# Reading a minibinder interface on the 4'-phosphopantetheinyl transferase Npt

Target sequence, Npt from Actinomycetes: MIEELLPESVVAVEAHRDDPLWEAPLHPEEAVLVARAVAKRRREFAAVRGCARRAMEKLGIPARPVVSGERGAPQWPAGIVGSMTHCDGYCAAALVRATDLASLGIDAEPHGPLPEGVGASVFLPSEMSRLERLAGQRPAVHWDRILFSAKESVYKAWFPLTRQWLDFSEADITLNPAADGAPHGTLHAELLVPGPRVGDRRLQVFDGRWTVRDHLVATTVVVPHA

Starting sequence of the 84-residue minibinder: KLSREEVREESRKRFEEIAKTGDPEEIKEKVLDLAKEAGLTFDPEPMELTEEEKLALFVKIVREVFGEDFNIWHLYRAVFKNYF

Structure prediction before any mutation:
């Protein structure tokens, strides 16, 4: 699923229900980060790091622990850019060499409406208008969930480049359905605060992709080099 | 007794100190403590909620404890969403 939304240079590993990766062990350095968490959280934390270590192996690098750095962001091996995600019954990690992409964000969520009140708290008026139009055209798609997931992927790509918080209201995201009528497409994010520097320029736009498949939403954002 | 807005102002100040930590579980615990101090009650307790219920609770915390205009939604990403 997630691999299809990413450039060929990106190695993605995902686990659905019943995948052996859900039994992945934690390294001691990782275990301390979730020592106070409930069993479900520890299991998800371990599984997604199992995905990440499998992706490291596919990139031809030694599998290593993935610990948290500033503001909970994962720390990747030198020269590697990556992102992780999980939801009920699904987890994934995507890794790429830093020479191939400047940053990367991924997110997966259940395909269903957001809980009441979430959209009003996190969406811009312009985004709400576009969601209403999309819902009129394709009412079986939960566009609010896709947009929420897209904002998560934008943040995950943003943070490694800026080391700053980004509010949901600080990105204006447009979802563009593919012309083929299937539930997938592109996304375009305009940053409403000063964007990251990549090379010698400042980026104010992130681009990505989205899909709905097997009761899941997945979104990706990739940030190329200048 | 503090007014709702006075509670929000105090909560915003204390959040700045909490946000300096790098530990998502510690941040979660301290924000839930702020919510309880601000008069929110939880039934069931937040650790027993589904992920969807945690998101709905987070919206309530933002509105009641910090105010809708306060920029803490990155906390959802670090703590409630578990995106790392």
């Amino acid at each position: 699923m997630i691999e299809e939304l990413l450039p060929e240079s990106v190695v993605a590993v995902e686990a659905h229900r019943d995948d052996p990766l859900w039994e992945a062990p934690l390294h001691p350095e990782e275990a301390v980060l979730v020592a106070r968490a409930v069993a479900k959280r520890r299991r998800e934390f371990a599984a997604v790091r199992g995905c990440a270590r499998r992706a490291m192996e596919k990139l031809g690098i030694p599998a290593r622990p993935v610990v948290s750095g500033e503001r909970g962001a994962p720390q990747w091996p030198a020269g590697i850019v990556g992102s992780m995600t999980h939801c009920d019954g699904y987890c994934a990690a995507a890794l790429v060499r830093a020479t191939d992409l400047a940053s990367l964000g991924i997110d997966a969520e259940p395909h269903g409406p957001l809980p009441e009140g979430v959209g009003a708290s996190v969406f811009l008026p312009s985004e709400m208008s576009r969601l209403e139009r999309l819902a009129g055209q394709r009412p079986a798609v939960h566009w609010d969930r896709i947009l929420f997931s897209a904002k998560e992927s934008v943040y995950k790509a943003w943070f490694p480049l800026t080391r700053q918080w980004l509010d949901f209201s600080e990105a204006d995201i447009t979802l563009n359905p593919a012309a083929d009528g299937a539930p997938h497409g592109t996304l375009h994010a305009e940053l409403l605060v000063p964007g990251p520097r990549v090379g010698d320029r400042r980026l104010q736009v992130f681009d990505g992709r989205w899909t709905v498949r097997d009761h899941l939403v997945a979104t990706t954002v990739v940030v190329p080099h200048a | 007794k503090l007014s709702r807005e006075e509670v929000r102002e105090e909560s915003r100040k204390r959040f700045e100190e909490i946000a300096k930590t790098g530990d998502p579980e510690e941040i979660k615990e301290k924000v839930l403590d702020l919510a309880k101090e601000a008069g929110l009650t939880f039934d069931p307790e937040p650790m027993e909620l589904t992920e969807e219920e945690k998101l709905a609770l987070f919206v309530k915390i933002v509105r009641e404890v910090f105010g809708e205009d306060f920029n803490i939604w990155h906390l959802y990403r670090a703590v409630f969403k578990n995106y790392f």

The site mixes hydrophobic and charged surfaces. Binder helix 3 rests on target Pro115, Val118 and Phe148. Helix 4 meets an aromatic region that includes target Tyr155, Trp165 and Phe168, and its Arg77 forms a salt bridge with target Glu152. Elsewhere, the target presents the positive charges of Arg36 and Arg41.

All structures and outcomes here are computed predictions, not laboratory measurements. Each trial modifies the working design, the best so far, and is compared with it.

## Around the binder's helices

Trial 1, E29N, leaves predicted binding about the same. Binder Glu29 forms a salt bridge with target Arg36, whereas the neutral asparagine finds no lasting partner. The bridge seems to contribute little, as is common when water competes for the charges. Glu29 stays.

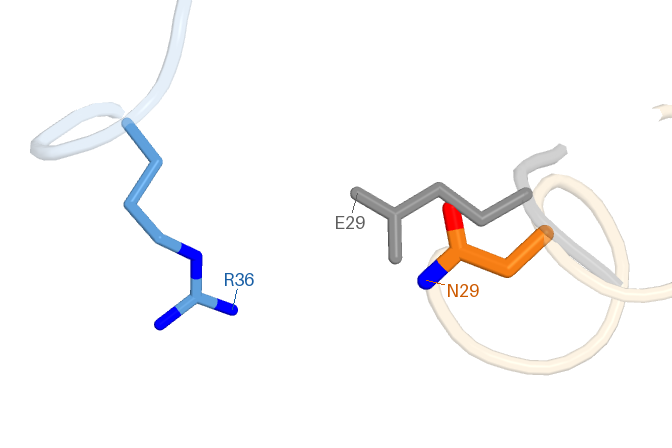
E29N beside target Arg36, with the old side chain in gray, the new one in orange and the target in blue. In every panel, a dashed line is a polar contact in that particular model; the discussion ignores those that don't recur across predictions.

Trial 2, E51V/F84Y, is predicted to diminish binding. Beforehand, binder Glu51 only grazes target Lys40, and binder Phe84 has no consistent partner. The variant cannot be placed reliably on the target, so contacts do not explain the loss. Neither substitution is kept.

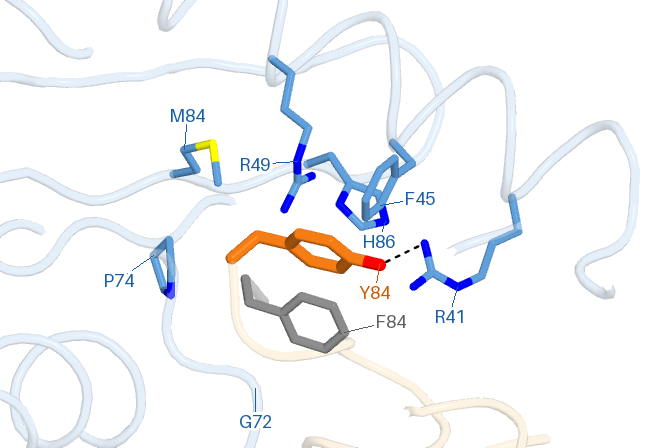
F84Y among target residues including Phe45, Met84 and His86.

In trial 3, N71I/I72V is predicted to diminish binding sharply. These binder loop residues hardly engage the target, apart from Asn71 brushing target Asp167, and the variant's placement is uncertain. The discarded pair may disturb the approach to helix 4, since asparagine adopts backbone shapes that isoleucine resists.

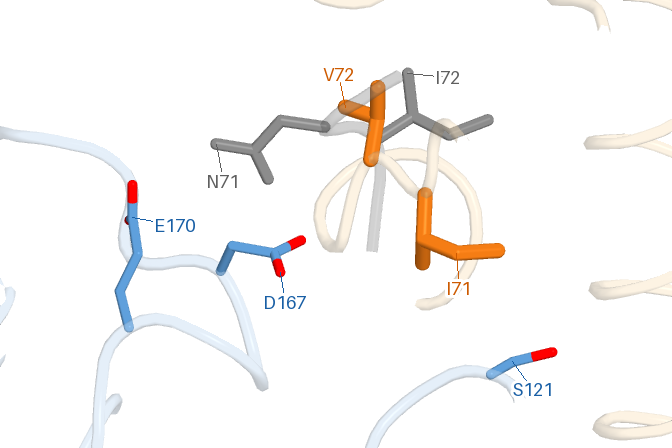
N71I/I72V overlaid on the earlier pose, near target Ser121, Asp167 and Glu170.

Trial 4, L55K/Y83F, makes little difference to predicted binding. Binder Leu55 packs against target Pro115, Val118 and Phe148, while the lysine instead sits near the like charge of target Arg145. Binder Phe83 just reaches target Lys156. The pose also shifts, pairing binder Glu16 and Asp23 with target Arg71 and Arg36, which may offset the lost packing. The working design is unchanged.

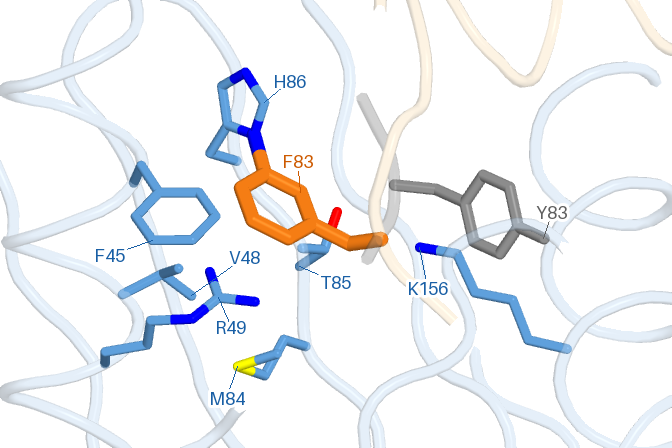
Y83F with target residues including Phe45, His86 and Lys156.

Y76A/R77E, trial 5, is predicted to diminish binding greatly and is dropped. Binder Tyr76 lies against target Phe148. Binder Arg77 pairs with target Glu152 and hydrogen-bonds to the target backbone at Lys151 and Leu166. No reliable pose emerges for the variant. Removing a ring and reversing a charge could each be costly, but the trial cannot separate them.

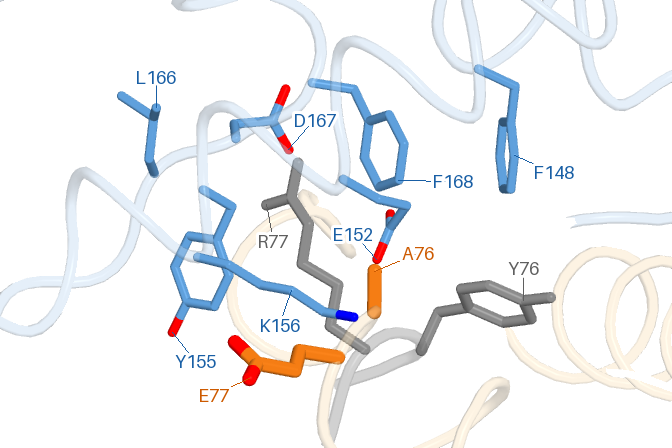
Y76A/R77E overlaid on the earlier pose, near target Phe148, Glu152 and Tyr155.

With I72H/H74W in trial 6, predicted binding holds level. Binder His72 gains contact with target Trp165, and binder Trp74 reaches target Tyr155 as well as Trp165. However, binder Arg77 loses its contacts with target Leu166 and Phe168. Gains and losses may cancel, and the pair is not adopted.

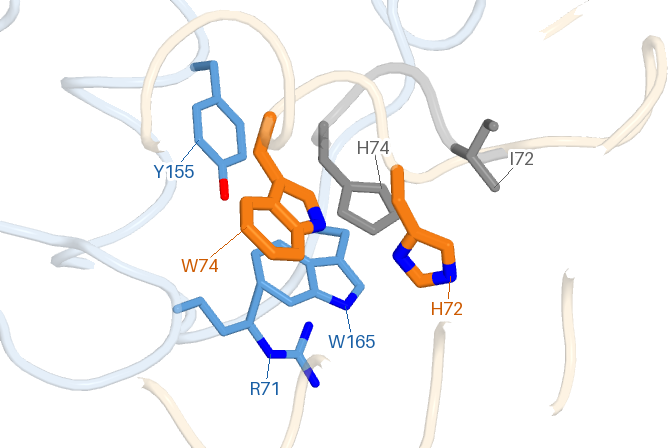
I72H/H74W beside target Arg71, Tyr155 and Trp165.

## The loop before helix 3 and the aromatic face of helix 4

Trial 7, P46K, is predicted to boost binding. Binder Pro46 has no stable contact, and the lysine only skims target Val38, but the whole pose moves. Binder Gly22 gains a backbone hydrogen bond with target Arg71, binder Glu25 pairs with target Arg36, and binder Tyr83 meets target Gly72. Removing proline's backbone constraint may let the binder settle differently. Lys46 enters the working design.

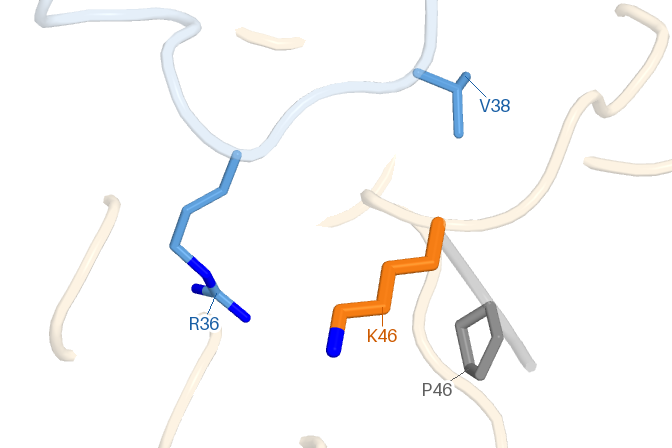
P46K near target Arg36 and Val38, with the old binder overlaid on the new pose.

In trial 8, W73K is predicted to diminish binding. Binder Trp73 packs against target Phe168, while lysine lies against target Asp167 instead, and binder Tyr83 leaves target Gly72. A flexible, charged chain is probably a poor replacement for a broad ring on this hydrophobic surface. Trp73 stays.

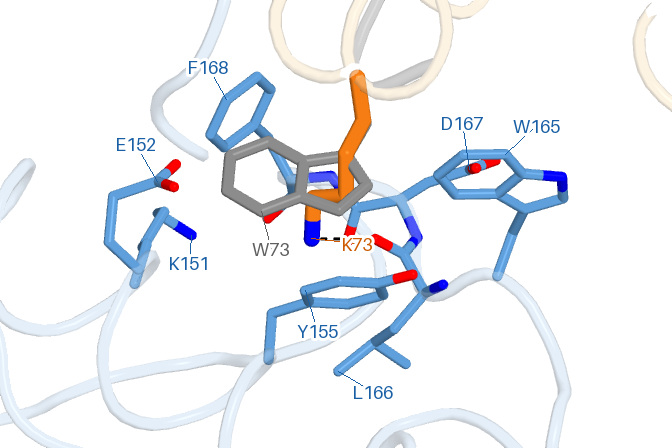
W73K among target residues including Asp167 and Phe168.

E45P, trial 9, is also predicted to diminish binding. The backbone of binder Glu45 hydrogen-bonds to that of target Val38, and proline holds no contact there. Proline lacks an amide hydrogen and restricts the backbone, either of which could break this pairing. The substitution is set aside.

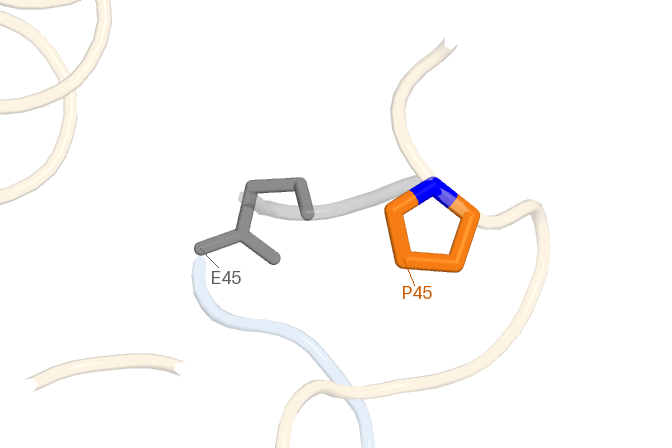
E45P with the old binder overlaid on the new pose and no target residue near enough to draw.

## The C-terminal tail and the start of helix 2

Trial 10 makes F84Y alone, with no clear change in predicted binding. In the current pose, binder Phe84 sits against target Phe45, Met84 and His86. Tyrosine trades these for target Ala73 and is not retained. This casts suspicion on E51V in trial 2, although the background and pose were different then.

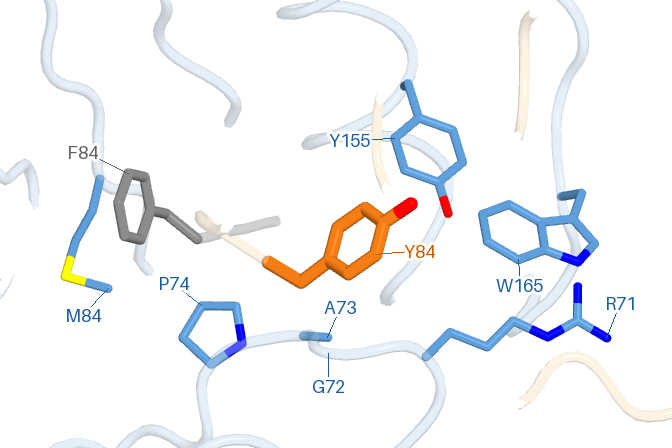
F84Y near target Gly72, Ala73 and Pro74.

Trial 11, P24W, is predicted to diminish binding, so binder Pro24 stays. Tryptophan keeps the contact with target Arg71 and exchanges target Gly72 for Trp165, while binder Gly22 and Glu25 lose their hydrogen bond and salt bridge. The bulky ring may fit awkwardly, but the contacts alone do not establish the cause.

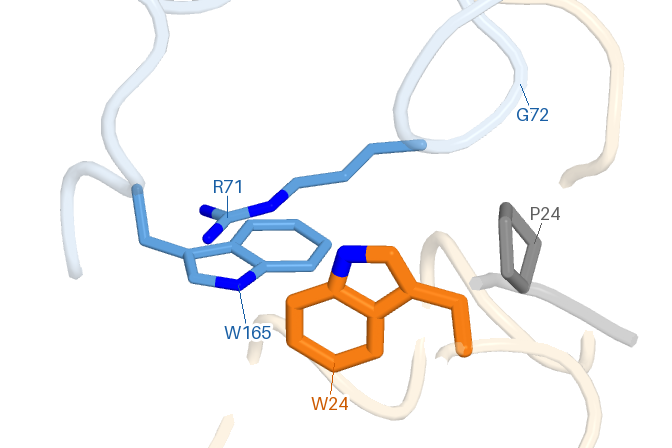
P24W beside target Arg71, Gly72 and Trp165.

Predicted binding is essentially unchanged by F84D in trial 12. Binder Asp84 forms salt bridges with target Arg41 and Arg49 and hydrogen bonds with target His86, but gives up the ring's packing against target Phe45. That loss, plus the cost of stripping water from a carboxylate, may balance the new bonds. It is not carried forward.

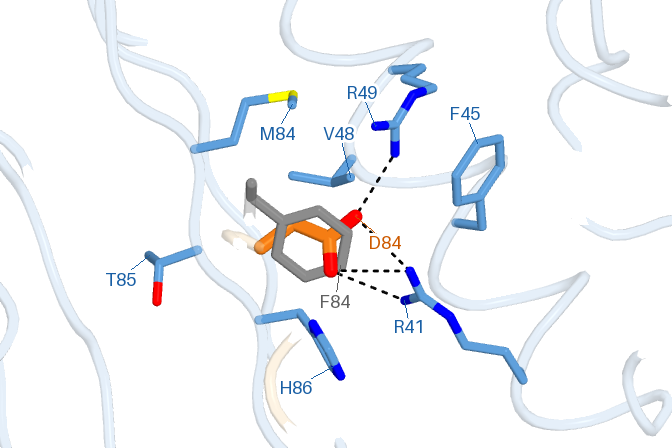
F84D among target residues including Arg41, Arg49 and His86.

Trial 13, P24I/F84E, is predicted to boost binding, and both substitutions join the working design. Binder Ile24 packs against target Arg71 and Trp165, and binder Leu75 now meets Trp165 too. Binder Glu84 pairs with target Arg41 and Arg49 and hydrogen-bonds to target Thr85 and His86.

These contacts resemble those of the Trp24 and Asp84 variants, so the difference may lie in isoleucine's smaller bulk, glutamate's longer reach, or both. The binder's Gly22 and Glu25 contacts vanish here too, suggesting that their loss alone does not explain trial 11.

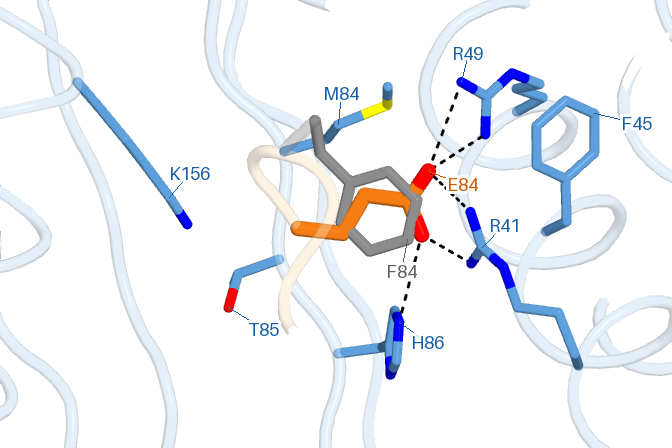
F84E with target residues including Arg41, Arg49, Thr85 and His86.

## Helix 3 and the binder's loops

In trial 14, T50S/L55F is predicted to diminish binding severely. Binder position 50 grazes target Asp88 either way. Of leucine's partners, binder Phe55 keeps only target Pro115, and binder Val59 loses target Gly117 and Val118. The larger ring may unseat helix 3, though an effect of serine cannot be excluded. Both are discarded.

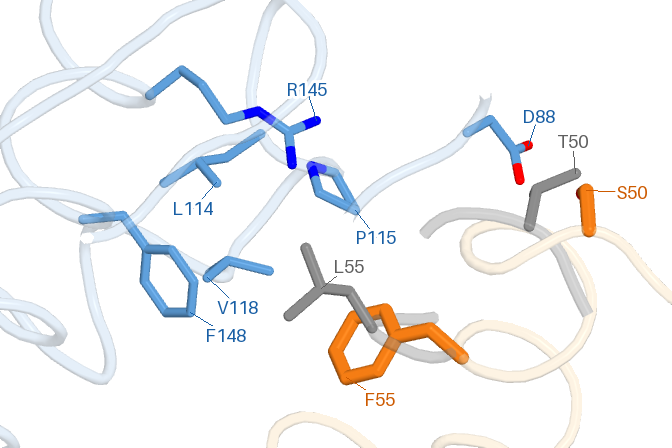
T50S/L55F near target Asp88, Pro115, Val118 and Phe148.

E45D/Y83G, trial 15, is predicted to boost binding and is carried forward. Binder Glu45 by now makes only glancing contact, whereas Asp45 pairs with target Arg36 and Arg41, rests on target Ala37 and restores the backbone bond to target Val38. Binder Gly83 surrenders tyrosine's extensive packing and its hydrogen bonds to target Arg71 and Tyr155. Binder Trp73 gains target Phe148, while binder Arg77 loses its bonds to the target backbone. The anchored loop may outweigh these losses, or glycine may relieve strain in the tail; neither substitution is tested alone.

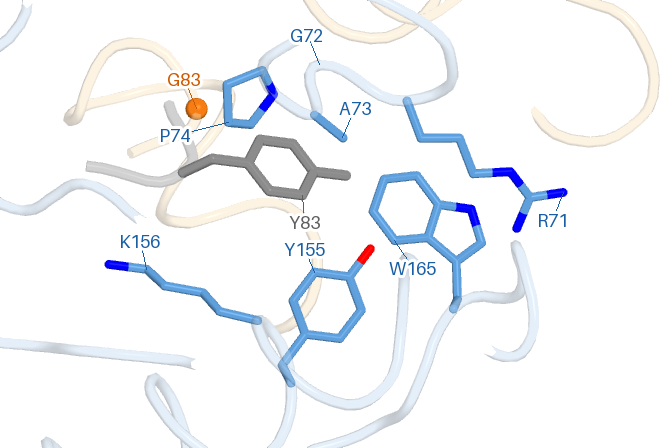
Y83G near target Arg71, Gly72, Pro74 and Tyr155.

Trial 16, N71Y, is predicted to diminish binding. Where binder Asn71 merely brushes target Asp167, tyrosine packs against it and hydrogen-bonds to target Glu170. Farther away, binder Ile24, Asp45 and Glu48 lose packing with target Trp165, Ala37 and Val38, respectively. As in trial 3, replacing this asparagine may alter the loop and hence the binder's seating. Asn71 stays.

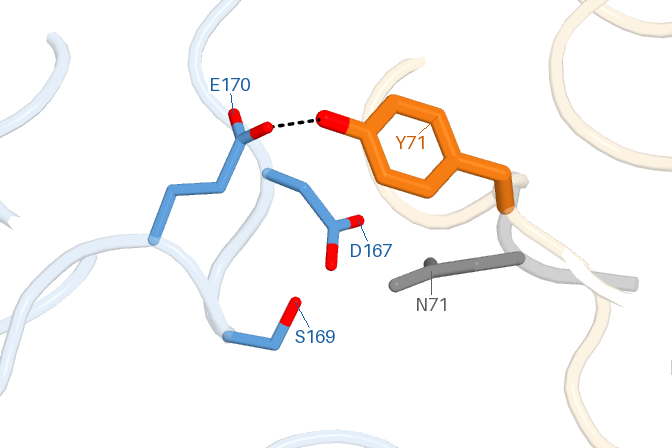
N71Y beside target Asp167, Ser169 and Glu170.

In trial 17, L55I is predicted to diminish binding and is not kept. Binder Ile55 retains target Pro115 and Phe148 and adds Val118, while binder Val59 loses target Gly117. This exchange does not clearly explain the decline. Isoleucine branches nearer the backbone, which may suit the helix less well.

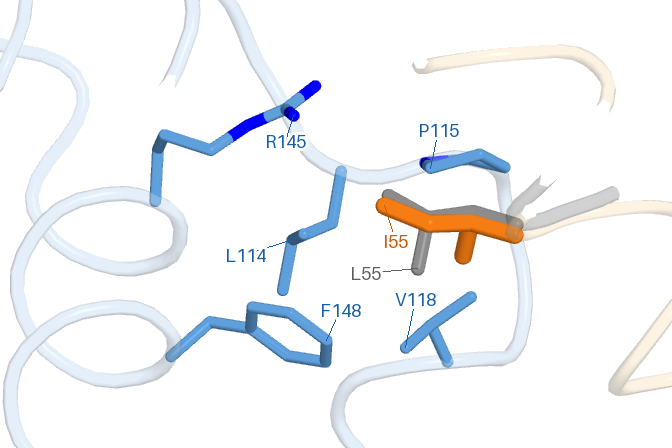
L55I among target residues including Pro115, Val118 and Phe148.

## The whole interface

The best design is that of trial 15. Together, its substitutions P24I/E45D/P46K/Y83G/F84E are predicted to boost binding greatly over the start, and its interface is modelled with confidence.

Final sequence: KLSREEVREESRKRFEEIAKTGDIEEIKEKVLDLAKEAGLTFDPDKMELTEEEKLALFVKIVREVFGEDFNIWHLYRAVFKNGE

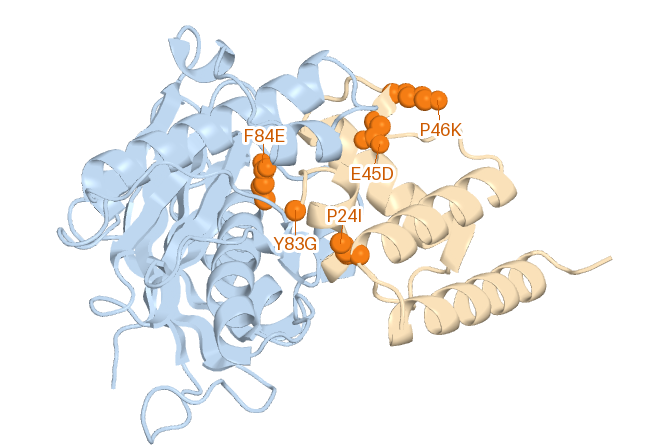
The final complex, with the target in pale blue, the binder in pale orange and side chains that differ from the start as orange spheres.

The predictions favor a hydrophobic center, with binder Leu55, Val59, Trp73 and Tyr76 covering the target surface around Pro115, Val118, Phe148 and Phe168. Binder Ile24, His74 and Leu75 gather around target Trp165, and binder Arg77 supplies a positive partner for target Glu152.

In the binder's loops, they favor acidic residues facing the target's arginines: Asp45 toward Arg36 and Arg41, and Glu84 toward Arg49. Each arrives with a second substitution, so its individual worth is uncertain. They also favor keeping proline out of binder positions 45 and 46, where the loop runs alongside target Val38.

The binder changes they disfavor include tryptophan at 24, lysine at 73, a bulky or branched replacement for Asn71, and the joint loss of Tyr76 and Arg77. Leucine remains the safest choice at 55: the isoleucine and phenylalanine variants fall behind, and lysine breaks even only in a double substitution with a shifted pose. Throughout, added contacts alone do not ensure stronger predicted binding, so each side chain needs to be judged with the seating of the whole binder in view.